Editing a nanobody against a Polycladospora coralii protein

The target was a lipoyl-binding domain-containing protein from Polycladospora coralii, possibly a single domain of it.

Target sequence: MIVRINRIKNSNSRGTIVEVASDYGTIEATWMGEVPDLQKLYDVEFDIPIKLRWGNEIKKSNHNSYSIYSFSESTCLIGKIVSSDRVDNCTLFKIGNSNVLLETIGEVYEAGSMIEVTTPEVLLYNTHV

Starting nanobody: QVQLQESGGGLVQPGGSLTLSCAASGYDFSDYLVGWFRQAPGKENEGVAAIIVDSGSTTYADSVKGRFTISRDNAKDTVYLRMNSLKPEDTAIYYCASRDLSYYSDDGFDYWGQGTQVTVSS

The site consisted mostly of strands, carrying the target's Arg4, Thr26, Tyr69, Phe71 and Glu116, with loops supplying Asp23 and His63. Numbering runs sequentially along each chain, without an antibody scheme. All structures and outcomes here were computed, and no affinity was measured. Each variant was built on and compared with the reference, the best design so far.

For Leu33 to Ile with Ser57 to Ala, predicted binding was far lower. No reliable pose emerged. In the reference, Leu33 of CDR1 had rested on the target's Tyr69, and Ser57 of CDR2 had hydrogen-bonded to the target's Glu116. Alanine lacks that hydroxyl and isoleucine branches closer to the backbone, so either edit could have been responsible.

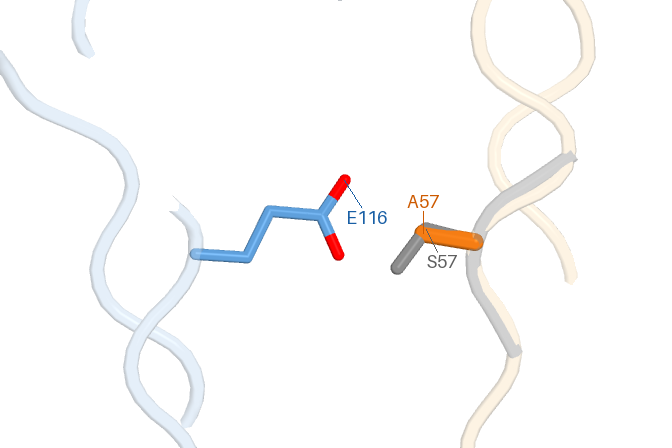
Ser57 to Ala laid onto the reference pose near Glu116, with the old side chain gray, the new one orange and target residues blue. Here and below, any dashes link polar atoms that lie close in one sampled model; the text counts only contacts that most of the models share.

The model suggested that Ser30 to Asp with Asp54 to Ser hardly affected recognition of the target. Position 30 in CDR1 made no lasting contact in either form, and position 54 in CDR2 only grazed the target's Asn62 and His63 throughout. Charge seemed to matter little at these peripheral positions.

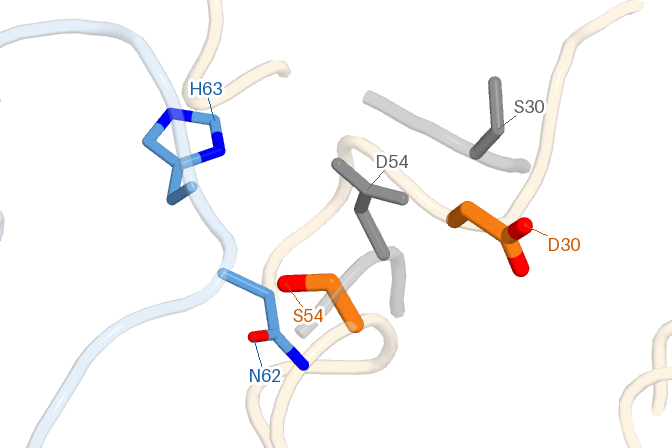
Asp54 to Ser and Ser30 to Asp, with the target's Asn62 and His63.

Carrying Ile52 to Thr and Leu101 to Phe, the binder was expected to attach less firmly. Ile52 of CDR2 had lain against the target's Tyr69, and Leu101 of CDR3 against the target's His63. Threonine offers less nonpolar surface and phenylalanine needs more room, but the pose was too uncertain to show whether either mattered.

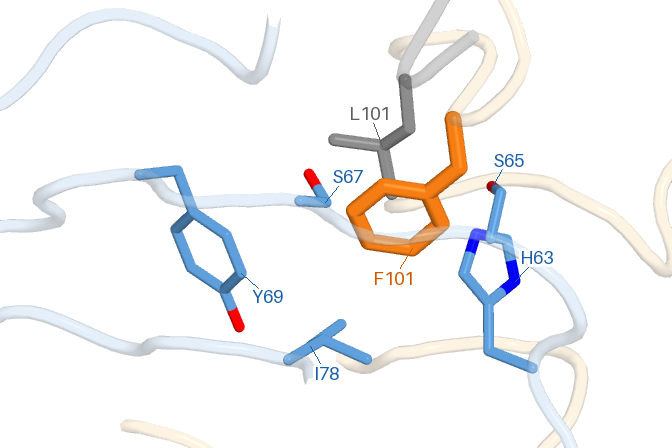
Leu101 to Phe with the target's His63, Ser67 and Tyr69.

Relative to the reference, Ser55 to Pro with Leu101 to Phe greatly weakened the predicted association. Again the model found no dependable pose. Ser55 had only brushed the target's Asn62 and Glu116, but proline could have distorted CDR2. Phe101 was common to this variant and the previous one, which made it suspect without isolating it.

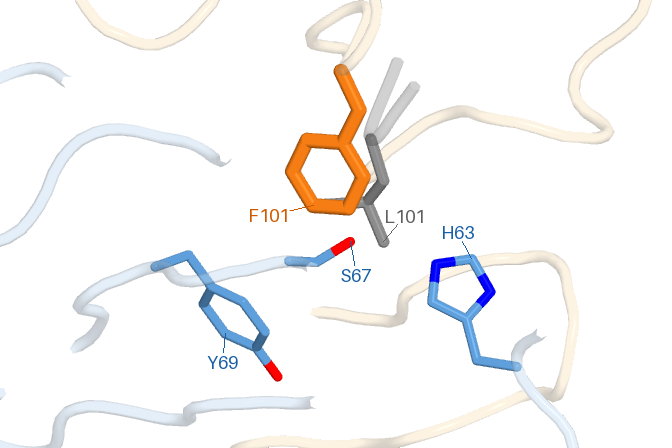
Leu101 to Phe beside the target's His63, Ser67 and Tyr69.

The Leu33 to Phe variant looked like a step backward in the prediction. The ring kept leucine's contact with the target's Tyr69 and also reached the target's Phe71. The contacts did not explain the loss, though the larger side chain may have fitted less comfortably.

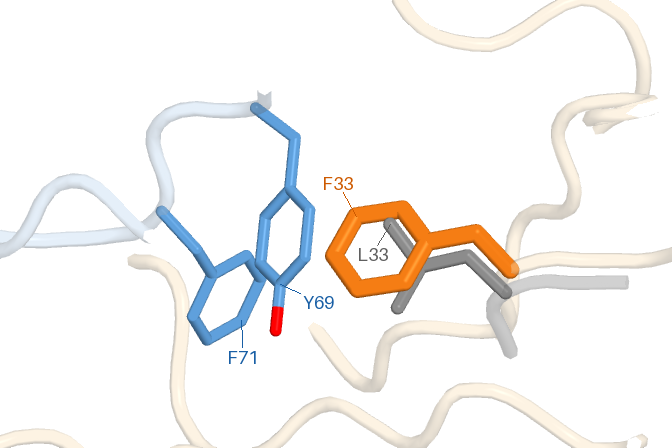
Leu33 to Phe with the target's Tyr69 and Phe71.

Given Leu101 to Met and Tyr104 to Phe, both in CDR3, the binder was predicted to bind about as before. Position 101 shifted from the target's His63 to its Tyr69. Tyr104 had skimmed the target's Ser22, whereas phenylalanine settled against Ala21, Ser22 and Asp23. Both edits were conservative and may simply have exchanged comparable packing.

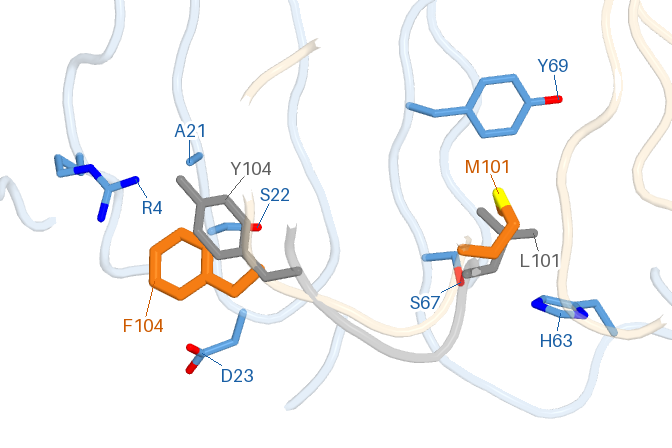
Tyr104 to Phe and Leu101 to Met, with the target's Ala21, Ser22, Asp23, His63 and Tyr69.

For Gly108 to Leu in CDR3, computed binding was roughly steady. Glycine had made no stable contact, while leucine covered the target's Thr26 and Ile27. The binder's Tyr104 now leaned on the target's Ser22, and its Asp106 gained a backbone hydrogen bond to the target's Asn6. These additions brought no clear benefit, and the starting design remained the reference.

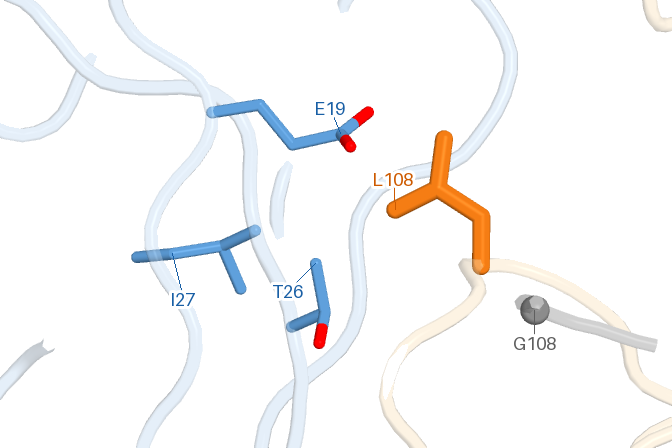
Gly108 to Leu with the target's Glu19, Thr26 and Ile27.

The model suggested that Tyr103 to Gln with Gly108 to Leu enhanced recognition, and this variant became the reference. Leu108 lay across the target's Glu19, Thr26 and Ile27, while position 103 in CDR3 had no persistent contact before or after. Since Leu108 alone had been neutral, glutamine apparently helped in its company, perhaps by letting the loop settle differently.

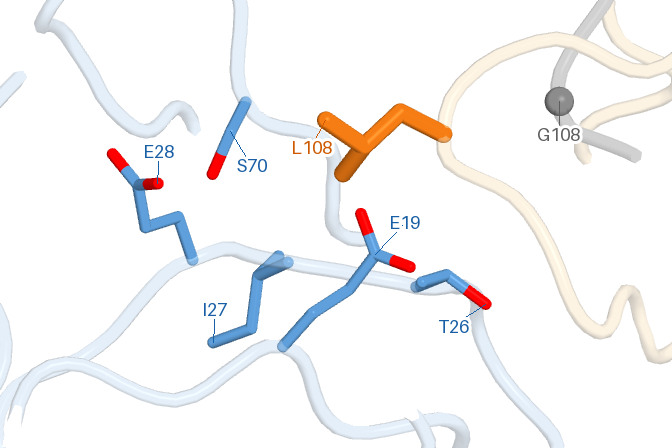
Gly108 to Leu with the target's Glu19, Thr26, Ile27 and Glu28.

Carrying Asp54 to Ser and Ser102 to Gly, the binder was expected to attach much more firmly, and both edits entered the reference. Ser54 came only into glancing contact with the target's His63. In CDR3, Ser102 had held no steady contact, but Gly102 made a backbone hydrogen bond to the target's Ser67, and the binder's Gln103 paired backbone to backbone with the target's Gly25. Glycine permits backbone angles that other residues resist, making it the likelier contributor, although it was not tested alone.

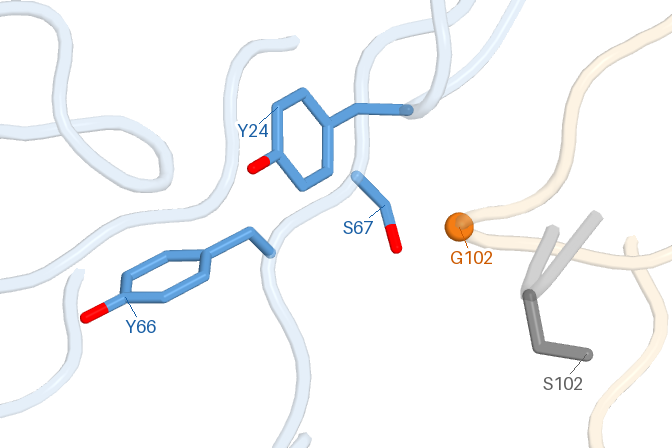
Ser102 to Gly with the target's Tyr24, Tyr66 and Ser67.

Against this reference, Ile52 to Asn with Asp106 to Tyr sharply weakened the modelled association. Asn52 traded packing on the target's Tyr69 for a hydrogen bond to its Glu116. In CDR3, Tyr106 kept the backbone bond to the target's Asn6 and lay on its Arg4 and Ala21, but gave up the salt bridge to Arg4. The backbone bonds from the binder's Gly102 and Gln103 also vanished, and new hydrogen bonds elsewhere apparently could not compensate.

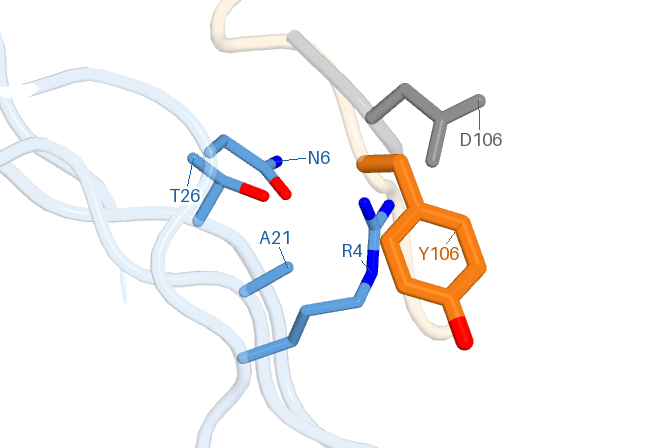
Asp106 to Tyr with the target's Arg4, Asn6 and Ala21.

The variant with Ser55 to Ala and Gly102 to Asn looked like a setback for predicted binding. Position 55 stayed marginal. Asn102 hydrogen-bonded to the target's His63 and Ser65, while the backbone bond to its Ser67 passed to the binder's Leu101. The pairing between the binder's Gln103 and the target's Gly25 disappeared, suggesting that a side chain at 102 may have rearranged the loop.

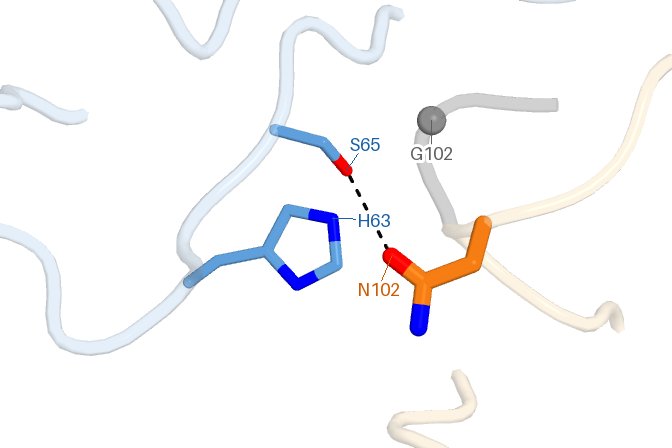
Gly102 to Asn with the target's His63 and Ser65, the old binder laid onto the new pose.

Given Arg99 to Val, the binder was predicted to bind better, and the edit was carried forward. Arginine, at the base of CDR3, had just grazed the target's Gly25 and Thr26, and valine made no regular contact. The binder's Ser105 gained a hydrogen bond to the target's Thr26, while its Tyr104 left the target's Ser22. The benefit was probably indirect, from removing a long, charged side chain with no strong partner.

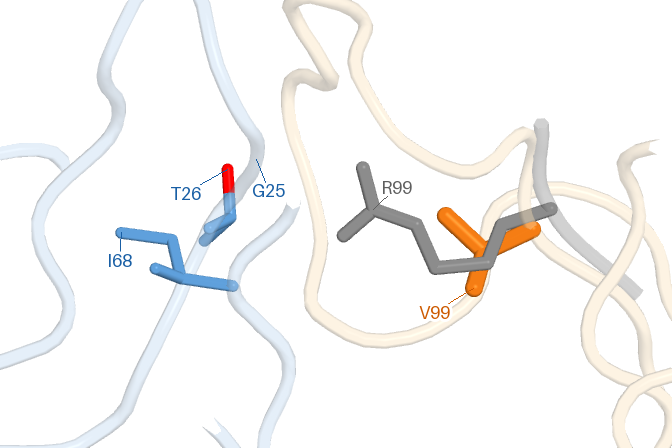
Arg99 to Val with the target's Gly25, Thr26 and Ile68.

For Leu33 to Glu, predicted binding was much lower. Glutamate still lay against the target's Tyr69, but hydrogen bonds were lost from the binder's Gly47 backbone to the target's Ser72 and from its Ser105 to the target's Thr26. A carboxylate on this aromatic patch probably shed water without finding a compensating charge.

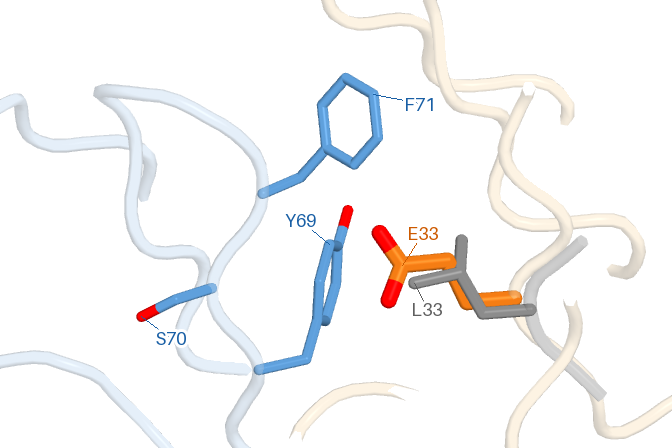
Leu33 to Glu with the target's Tyr69, Ser70 and Phe71.

The model suggested that Gln103 to Tyr with Leu108 to Gly severely hindered recognition. These reversions removed the backbone pairing with the target's Gly25 and the packing on its Glu19, Thr26 and Ile27. The binder's Leu101 also left the target's His63, and its Gly102 let go of the target's Ser67, as though the CDR3 contacts depended on one another.

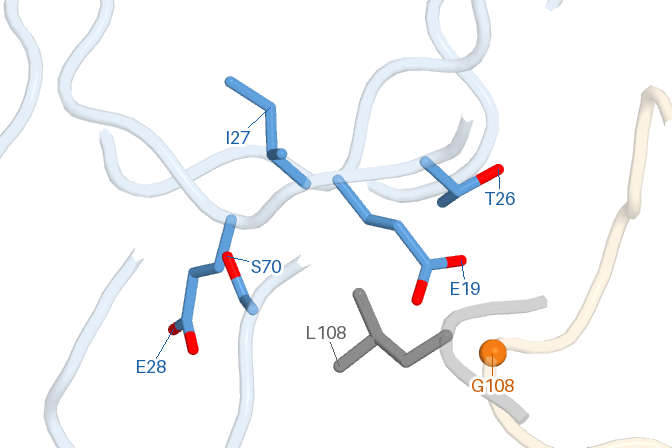
Leu108 to Gly with the target's Glu19, Thr26 and Ile27.

Carrying Thr59 to Glu and Tyr104 to Arg, the binder was expected to attach about as firmly as the reference. Position 59 in CDR2 moved from the target's Phe71 to its Tyr69. Tyr104 had rested on the target's Ala21, whereas arginine hydrogen-bonded to that residue's backbone and formed a salt bridge with the target's Asp23. Either these exchanges mattered little or they cancelled, and neither edit was kept.

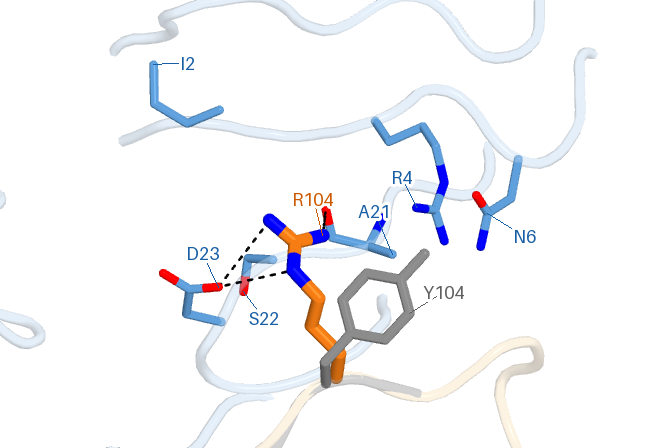
Tyr104 to Arg with the target's Ala21, Ser22 and Asp23.

Relative to the reference, Gly102 to Ser with Leu108 to Gly greatly weakened the computed association. Neither restored residue kept a stable contact. The binder also lost the hydrogen bonds from Gln103 and Ser105, and the salt bridge from Asp107 to the target's Arg7. Both variants lacking Leu108 in this background fared poorly, hinting that it had come to support the loop, though each carried another edit.

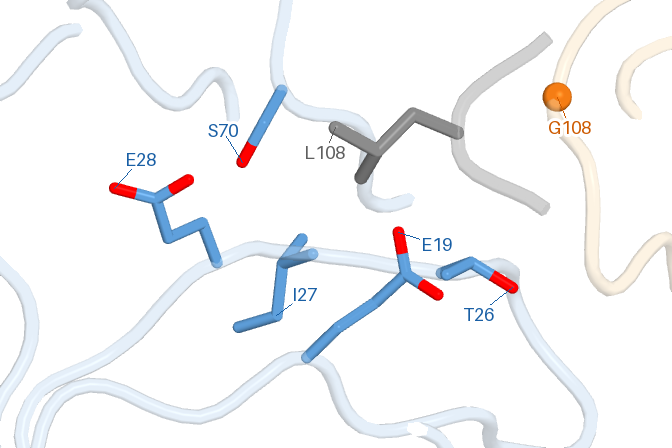
Leu108 to Gly beside the target's Glu19, Thr26, Ile27 and Ser70.

The best design combined Asp54 to Ser, Arg99 to Val, Ser102 to Gly, Tyr103 to Gln and Gly108 to Leu. Its modelled interface was confident, and its predicted binding far exceeded that of the start.

Final nanobody: QVQLQESGGGLVQPGGSLTLSCAASGYDFSDYLVGWFRQAPGKENEGVAAIIVSSGSTTYADSVKGRFTISRDNAKDTVYLRMNSLKPEDTAIYYCASVDLGQYSDDLFDYWGQGTQVTVSS

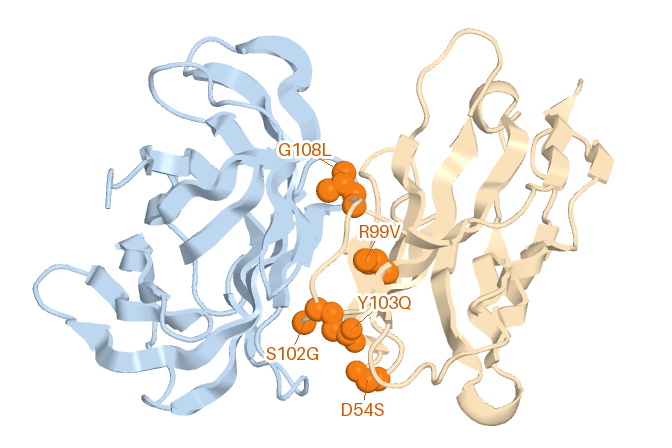
The final complex, with the target pale blue, the binder pale orange and side chains differing from the start as orange spheres.

The predictions favored nonpolar cover for the target's Tyr69, from the binder's Leu33, Ile52 and Leu101, and for its Phe71, from the binder's Phe37, Ala50, Thr59 and Phe109. The binder's Ser57 supplied a hydroxyl to the target's Glu116. They also favored a CDR3 able to hydrogen-bond through its backbone to the target's Ser67, Gly25, Thr26 and Asn6. The best such loop had small, uncharged Val99, flexible Gly102, Gln103, Leu108 over the target's Thr26 and Ile27, and acidic Asp107 facing its Arg7.

Binder positions 30 and 104 appeared tolerant. The predictions argued against a ring or a negative charge at 33 and, less certainly because the edits came in pairs, against polar residues at 52, phenylalanine at 101, a side chain at 102 and glycine at 108.